A lone arginine stands out in an otherwise acidic patch of helix and strand on the target, a muconolactone isomerase domain-containing protein from a Chlorobiota bacterium. The binder is an antibody Fv.

Target sequence: MKCFMITVALPGTFTPEFSSLIPPQRAYINKLMGRGIVSTYTLSADRTKLWIIMFGEDMEEIEECLSKFPMQRYMDAEIDEVMFHNNAAHYVFPMSLN

Starting design: VH: QVQLQQSGAELVKPGASVKISCKASGYDFETYDINWVKQRPGKGLEWIGQIKIFNGITNYNGKFKGKATLTADKSSSTAYMQFSSLTSEDSAVYFCARSMLSTHYAMAYWGQGTTLTVSS VL: DIQMTQTTSSLSASLGDRVSISCRASQDISKRLNWYQQKPDGTVKLLIHYTSSLRTGVPSRFSGSGFGTDYSLTITNLEQEDIATYFCQQSKSFPFTFGAGTKLEIK

Co-folded model of the target and the binder:
Amino acid sequence: MKCFMITVALPGTFTPEFSSLIPPQRAYINKLMGRGIVSTYTLSADRTKLWIIMFGEDMEEIEECLSKFPMQRYMDAEIDEVMFHNNAAHYVFPMSLN
Amino acid sequence: QVQLQQSGAELVKPGASVKISCKASGYDFETYDINWVKQRPGKGLEWIGQIKIFNGITNYNGKFKGKATLTADKSSSTAYMQFSSLTSEDSAVYFCARSMLSTHYAMAYWGQGTTLTVSS
Amino acid sequence: DIQMTQTTSSLSASLGDRVSISCRASQDISKRLNWYQQKPDGTVKLLIHYTSSLRTGVPSRFSGSGFGTDYSLTITNLEQEDIATYFCQQSKSFPFTFGAGTKLEIK
């Protein structure tokens, strides 16, 4: 099992055709998150860049997943294998010891 | 199975035009880009250009700009490369090749090649 | 344009040998380096993409490595079917460019 950073360039202008794909795109990402295939899905403030952390056996498996994205034809993706991915995902609330 | 089937060999005279076809099957034609590559005997491989099938945007090697024209017909899943003003330097085998989606843009699937001979 | 150099135009080796084919780029290509095999009948296939990612179905005796401007393809336990010409290709920037190729023969 390997970890990959996917850096995606998106169109600067959201046409009606592009925007209509947002709901099915979110549904597909949520499915992959539920299966543990996607751990992060991050959009830049200007909505022109998207960063995704994915897990798979090799880069070709990641390519296969990318080919099924509803928005694939608008996504210009770079894939890099990463050595590790670390999140500060744990929070103690309201009885925080920090 | 992904397949790229190219049109047959061409024998043409200098100054003529030719159009080589590349019929794709086994995948969603609009999803991937098609590249064209030239191979002269003993000269290795030269990238001619690429067409994004989805929107028709082309990128050409400057050496072939004005010489080659890349088009596609979505309804027949066929990409085309047209050459104009042919010379003997254009005699070569020409390949179409489908890219991967990612930034390494590796040409994952290749056609069988089309031999073009320009002879007076 | 990024020039790709394969200084060795031909190699001769024995079955079972280990060989390496070098490829140098004229500038950093950030591991965007692919390897292709062209068989004597002219058919071309992708072996390795992104320096070291082995294409599905390619034997594990093929491997790639490199960084910056210097890259190599290594073939171990050479088999008769490995008779071919091997090309490197950079995909960092347009126009994509190939090395001149290295022809491998089994003696």
């Amino acid at each position: 099992m390997k970890c990959f950073m996917i850096t995606v360039a998106l169109p600067g202008t959201f046409t009606p055709e592009f925007s209509s794909l947002i709901p099915p795109q979110r549904a597909y990402i949520n499915k992959l998150m539920g299966r543990g295939i996607v751990s992060t899905y991050t959009l830049s403030a200007d909505r022109t860049k998207l960063w995704i952390i994915m897990f798979g056996e090799d880069m070709e498996e990641i390519e296969e997943c990318l080919s099924k994205f509803p928005m694939q034809r608008y996504m210009d993706a770079e894939i890099d294998e990463v050595m590790f991915h670390n999140n500060a995902a744990h929070y103690v609330f309201p009885m925080s010891l920090n | 199975q992904v397949q790229l089937q190219q049109s047959g060999a061409e024998l043409v005279k200098p100054g003529a035009s030719v159009k080589i076809s590349c019929k794709a099957s086994g995948y969603d034609f609009e999803t991937y880009d098609i590249n064209w590559v030239k191979q002269r005997p003993g000269k290795g491989l030269e990238w001619i250009g690429q067409i994004k099938i989805f929107n028709g945007i082309t990128n050409y090697n400057g050496k072939f700009k004005g010489k080659a024209t890349l088009t596609a017909d979505k309804s027949s899943s066929t990409a085309y490369m047209q050459f104009s003003s042919l010379t003997s330097e254009d005699s070569a085998v020409y390949f179409c090749a489908r890219s991967m989606l990612s930034t390494h843009y590796a040409m994952a699937y290749w056609g069988q090649g089309t031999t073009l001979t320009v002879s007076s | 344009d990024i020039q790709m150099t394969q200084t060795t135009s031909s190699l001769s080796a024995s079955l079972g040998d280990r060989v390496s084919i070098s490829c140098r780029a004229s500038q950093d290509i950030s591991k965007r380096l692919n390897w292709y095999q062209q068989k004597p009948d002219g058919t071309v296939k992708l072996l390795i993409h992104y320096t070291s990612s082995l294409r599905t179905g390619v034997p594990s005796r093929f491997s790639g490595s490199g960084f910056g401007t210097d890259y190599s393809l290594t073939i171990t336990n050479l088999e008769q079917e490995d008779i071919a010409t091997y090309f490197c290709q950079q995909s960092k920037s347009f126009p994509f460019t190939f090395g001149a190729g290295t022809k491998l023969e089994i003696k």

All structures and outcomes here are computed, not measured, so any strengthening, weakening or maintenance of binding is a computational prediction. The prefixes H: and L: mark the binder's heavy and light chains, each numbered sequentially, and unprefixed residues belong to the target. Each variant is compared with the working design, the best so far.

## Proline at H:102

What does S to P at position H:102, in CDR-H3, do?

Result: It is strongly disfavored by the calculation. Serine hydrogen-bonds to E63 through both backbone and side chain and rests against I79. The variant has no reliable pose, perhaps because proline lacks a backbone NH to donate.

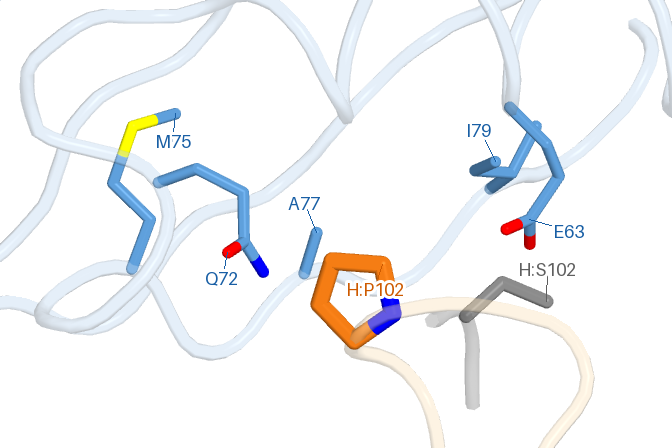
Proline replacing H:S102, overlaid on the earlier pose near E63 and I79, with the old side chain gray, the new one orange and target residues blue. The close-ups each come from a single predicted structure, whose polar contacts are dashed; the discussion ignores those that don't recur across predictions.

## Methionine at H:101

How does the neighboring substitution, L to M at position H:101, fare?

Result: Predicted binding is essentially unchanged. Like leucine, methionine lies against L66, S67 and Q72 and bonds through its backbone to E63, so a similar hydrophobic side chain seems to serve. New packing of H:T31 on Q72 and L:H49 on E60 brings no clear benefit.

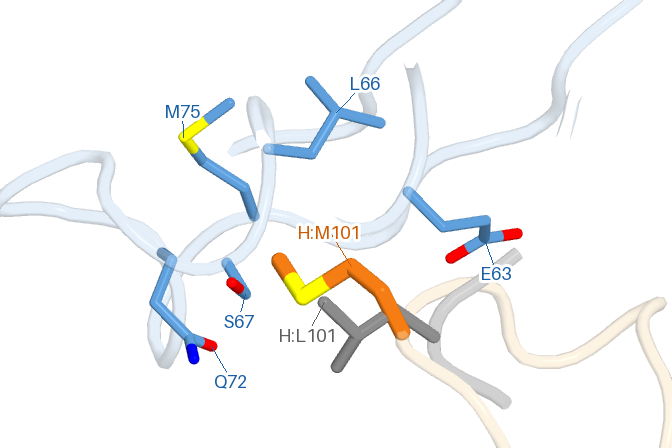
Methionine replacing H:L101 beside E63, L66, S67 and Q72.

## Lysine at L:55

What follows from R to K at position L:55, in CDR-L2?

Result: The calculation rates the two about equally. Arginine forms a salt bridge with E60, whereas lysine only grazes it. Keeping a positive charge nearby may be enough.

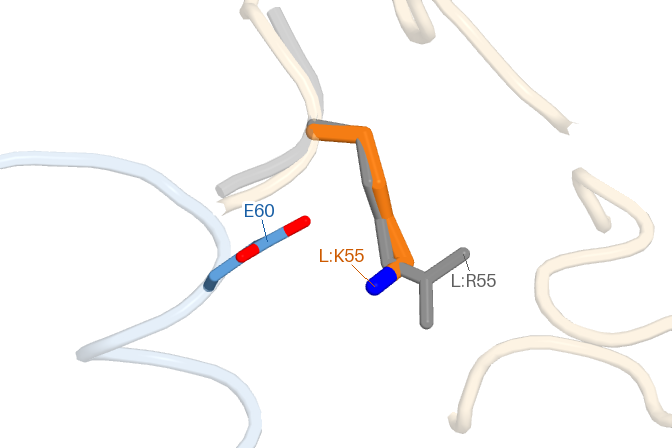
Lysine replacing L:R55 near E60.

## Phenylalanine at H:105

Does Y to F at position H:105, in CDR-H3, matter?

Result: Predicted binding holds steady. Tyrosine only brushes D76 and phenylalanine makes no lasting contact, so the hydroxyl appears to contribute little in this design.

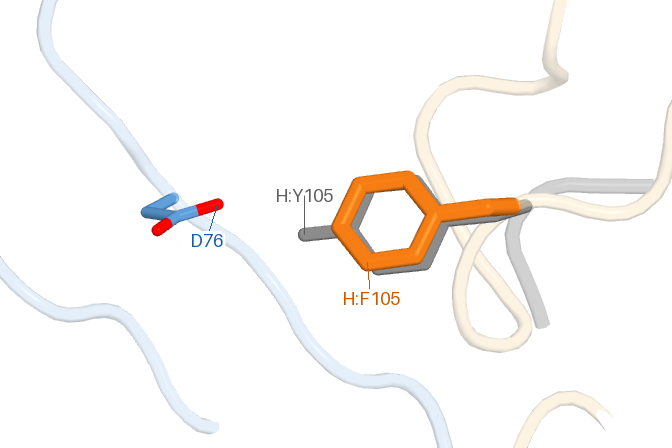
Phenylalanine replacing H:Y105 near D76.

## Serine at H:101

What happens with L to S at position H:101?

Result: The variant is predicted to bind far more weakly, and its pose is uncertain. Leucine covers L66, S67 and Q72. Since methionine is tolerated, serine is probably too small and polar for that surface.

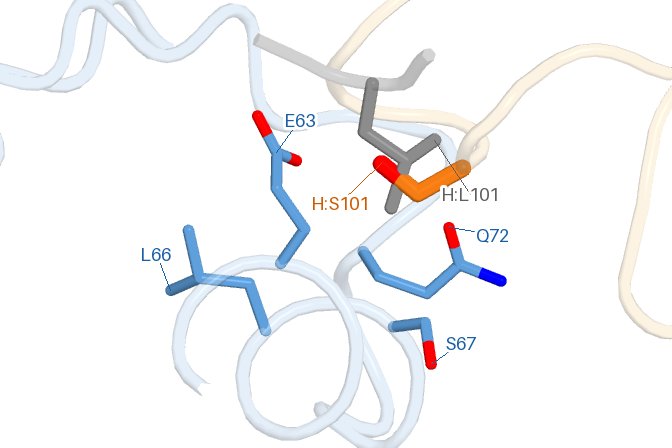
Serine replacing H:L101, with E63, L66, S67 and Q72.

## Arginine at L:50

How does Y to R at position L:50, in CDR-L2, fare?

Result: It is predicted to diminish binding. Tyrosine leans on M59 and hydrogen-bonds to D80. Arginine forms a salt bridge with D80 but gives up M59, and L:R32 loses its own bridge to D80. The new charge seems merely to take over an existing pairing.

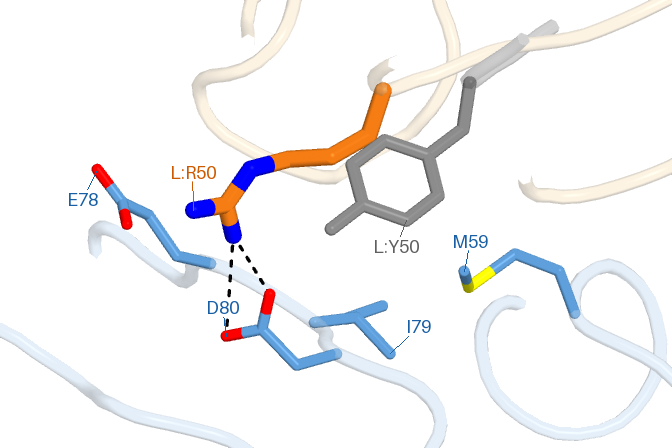
Arginine replacing L:Y50 among M59, E78, I79 and D80.

## Asparagine at H:31

What is the effect of T to N at position H:31, in CDR-H1?

Result: It is predicted to boost binding and joins the working design. Threonine scarcely reaches Q72. With asparagine, the position packs against Q72, makes a backbone hydrogen bond to it and also hydrogen-bonds to R73, while H:L101 gains packing on E63. The amide plausibly suits this polar edge of the site.

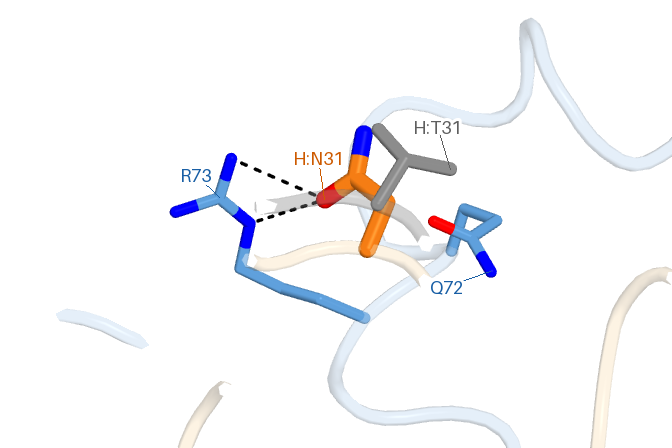
Asparagine replacing H:T31 beside Q72 and R73.

## Proline at H:105

What comes of Y to P at position H:105?

Result: A large predicted loss. In the updated working design, tyrosine rests on I79 and hydrogen-bonds to its backbone, but the proline variant cannot be placed with confidence. Given the earlier tolerance of phenylalanine, losing the aromatic ring or distorting the loop is a likelier cause than losing the hydroxyl.

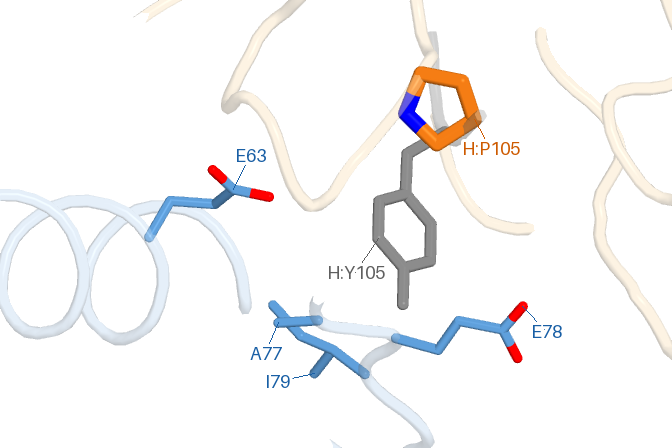
Proline replacing H:Y105, overlaid on the earlier pose near E63, E78 and I79.

## Lysine at L:56

Does T to K at position L:56, in CDR-L2, shift the balance?

Result: There is no appreciable predicted gain or loss. Threonine hydrogen-bonds to E60, which lysine hardly contacts. The bond may be dispensable, or the added charge may offset its loss.

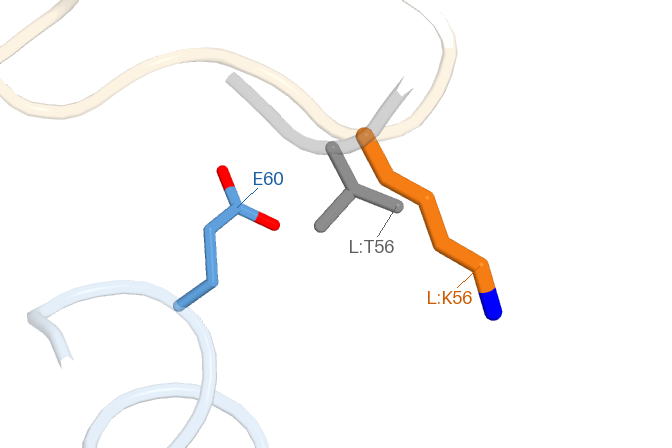
Lysine replacing L:T56 near E60.

## Tyrosine at L:55

What does R to Y at position L:55 bring?

Result: It is disfavored by the calculation. The salt bridge with E60 gives way to simple packing, and H:L101 loses its packing on E63. Unlike lysine, tyrosine removes the positive charge, which likely explains the difference.

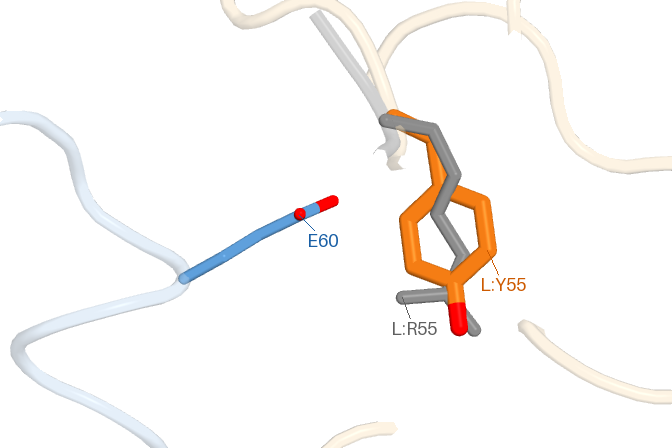
Tyrosine replacing L:R55 beside E60.

## Serine at L:50

How is Y to S at position L:50 judged?

Result: It is predicted to destabilize the complex greatly. Tyrosine lies against M59 and D80 and hydrogen-bonds to the latter, while serine holds no steady contact. A hydroxyl apparently achieves little without the ring's reach and surface.

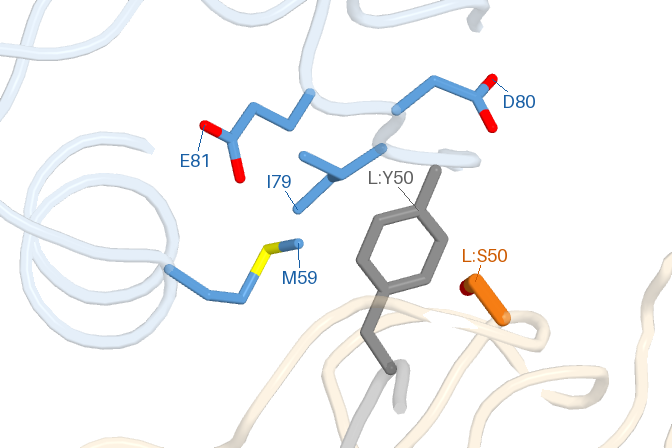
Serine replacing L:Y50, with M59, I79, D80 and E81.

## Aspartate at L:50

And Y to D at position L:50?

Result: Much weaker binding is predicted, with no dependable pose. Aspartate removes the ring that spans M59 and D80, as serine does, and its negative charge may also repel D80 and E81.

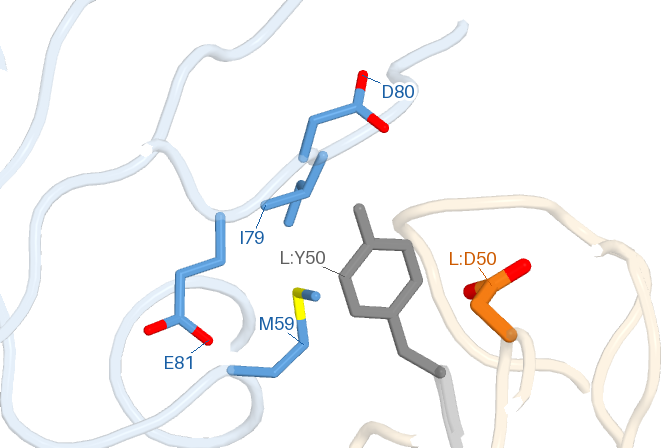
Aspartate replacing L:Y50 near M59, D80 and E81.

## Tyrosine at L:32

What happens with R to Y at position L:32, in CDR-L1?

Result: The calculation strongly disfavors it. Arginine forms salt bridges with E78 and D80, whereas tyrosine only hydrogen-bonds to E78. Elsewhere, H:D28 loses its bridge to R73 and H:N31 its hydrogen bonds to Q72 and R73. This suggests that the charge helps seat the whole antibody.

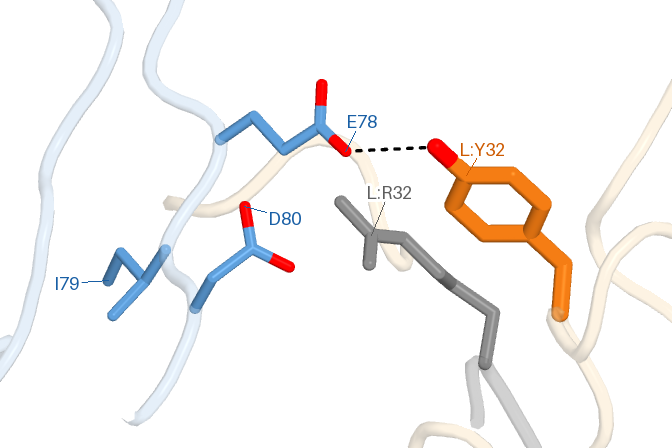
Tyrosine replacing L:R32 beside E78 and D80.

## Methionine at L:55

Where does R to M at position L:55 lead?

Result: To a steep predicted loss. Methionine is long but uncharged, and the salt bridge with E60 dwindles to a glancing contact. H:D28 and H:N31 also lose their bonds to R73. Length seems a poor substitute for charge.

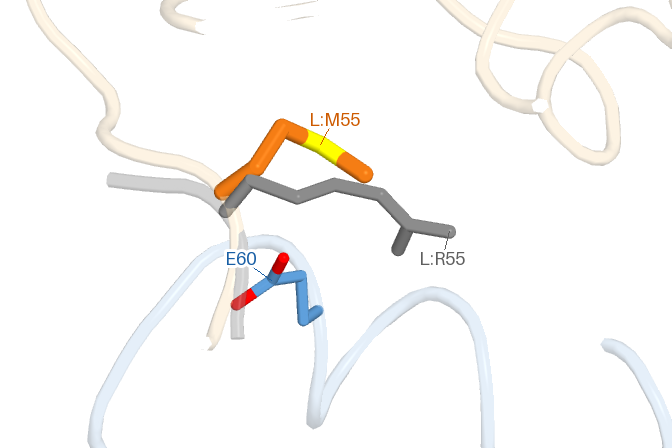
Methionine replacing L:R55 near E60.

## Isoleucine at L:53

What is the outcome of S to I at position L:53, in CDR-L2?

Result: The variant is predicted to bind much more weakly. Serine only skims M59 and isoleucine yields no trustworthy pose, so the contacts leave this unexplained. Crowding by the branched side chain is one possibility.

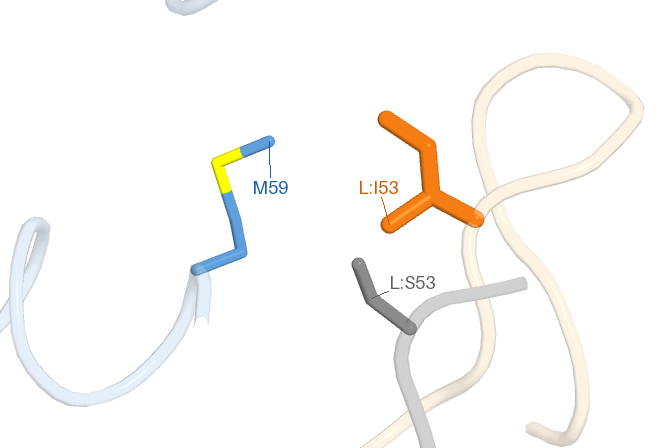
Isoleucine replacing L:S53 near M59.

## Proline at L:56

How does T to P at position L:56 fare?

Result: It is predicted to stabilize the complex and is carried into the working design. Threonine's hydrogen bond to E60 is exchanged for packing against the same residue. That alone hardly explains the gain, though proline may also stiffen the loop in a suitable shape.

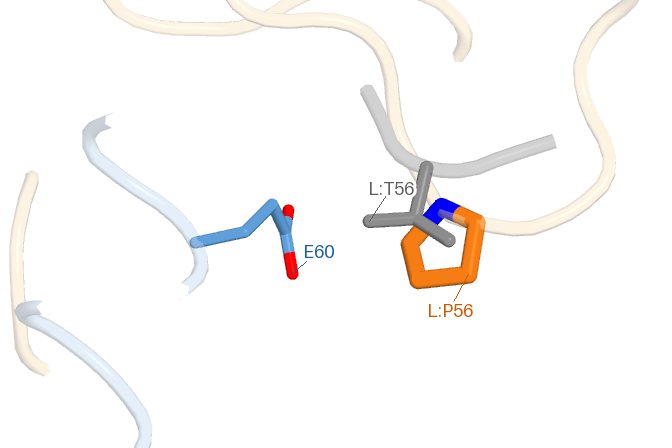
Proline replacing L:T56 beside E60.

## Valine at H:102

What does S to V at position H:102 change?

Result: Predicted binding stays about level, and serine is retained. Valine loses the side-chain hydrogen bond to E63 but keeps the backbone one and nestles against E63, L66 and I79. L:R32 also gains a hydrogen bond to the backbone of I79. Together with the proline result, this suggests that the backbone bond matters more than the hydroxyl.

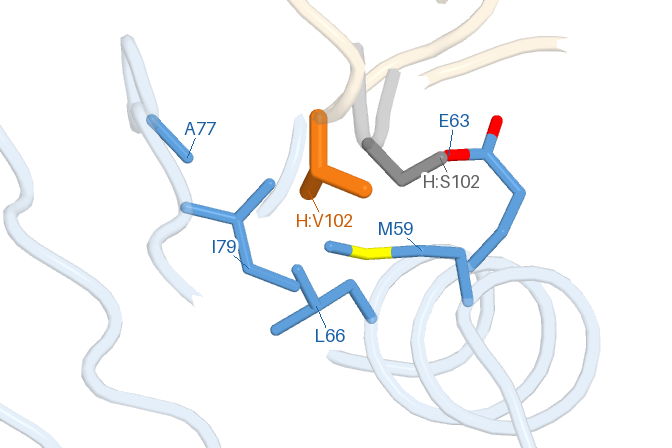
Valine replacing H:S102 among E63, L66 and I79.

## Leucine at L:55

What follows from R to L at position L:55?

Result: It is predicted to diminish binding sharply. Arginine both packs against E60 and forms a salt bridge with it, while leucine makes only faint contact. New packing of H:T103 on D76 and L:Y50 on D80 does not compensate, again pointing to the lost charge.

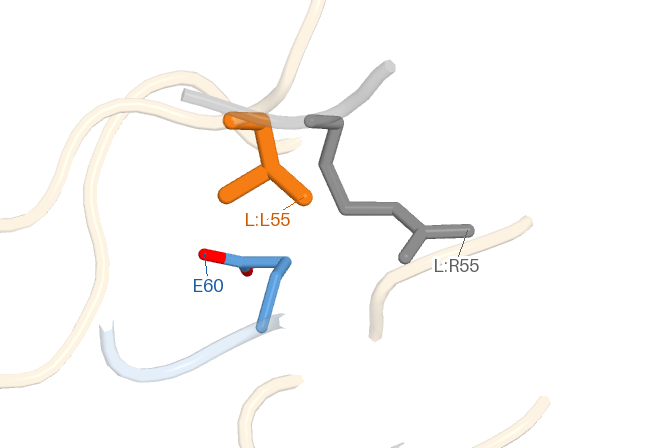
Leucine replacing L:R55 near E60.

## What the target wants

The best design carries T to N at position H:31 and T to P at position L:56. It is predicted to bind far more tightly than the starting design, with moderate confidence in the modelled interface.

Final design: VH: QVQLQQSGAELVKPGASVKISCKASGYDFENYDINWVKQRPGKGLEWIGQIKIFNGITNYNGKFKGKATLTADKSSSTAYMQFSSLTSEDSAVYFCARSMLSTHYAMAYWGQGTTLTVSS VL: DIQMTQTTSSLSASLGDRVSISCRASQDISKRLNWYQQKPDGTVKLLIHYTSSLRPGVPSRFSGSGFGTDYSLTITNLEQEDIATYFCQQSKSFPFTFGAGTKLEIK

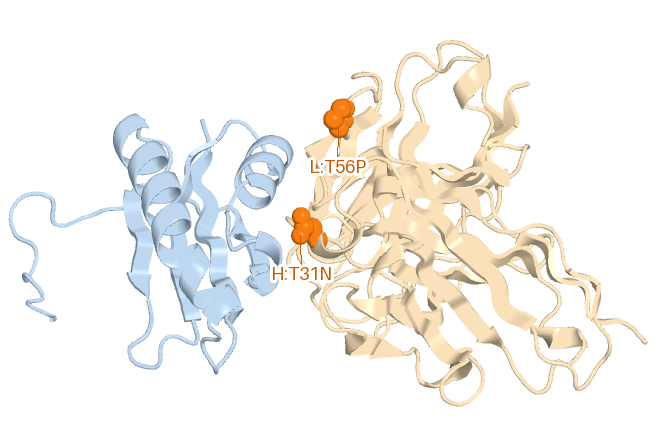
The whole final complex, with the target pale blue, the binder pale orange and the side chains that differ from the start as orange spheres.

The predictions favor positive charge facing the target's acids: arginine at L:32 for E78 and D80, and arginine or lysine at L:55 near E60. They prefer tyrosine at L:50 against M59, and proline at L:56 against E60.

In CDR-H3, they favor leucine or methionine at H:101 over L66, S67 and Q72, and serine or valine at H:102, with both backbones bonding to E63. Tyrosine or phenylalanine suits H:105. Around Q72 and R73, asparagine is preferred at H:31. The acids H:D28 and H:E30 and the ring of H:F54 also meet R73 in the model, though none is varied here.

The calculations argue against uncharged replacements at L:32 or L:55, short polar side chains at H:101 or L:50, proline at H:102 or H:105, and isoleucine at L:53. Even on this acidic surface, extra positive charge brings no predicted gain at L:56 and a predicted loss at L:50.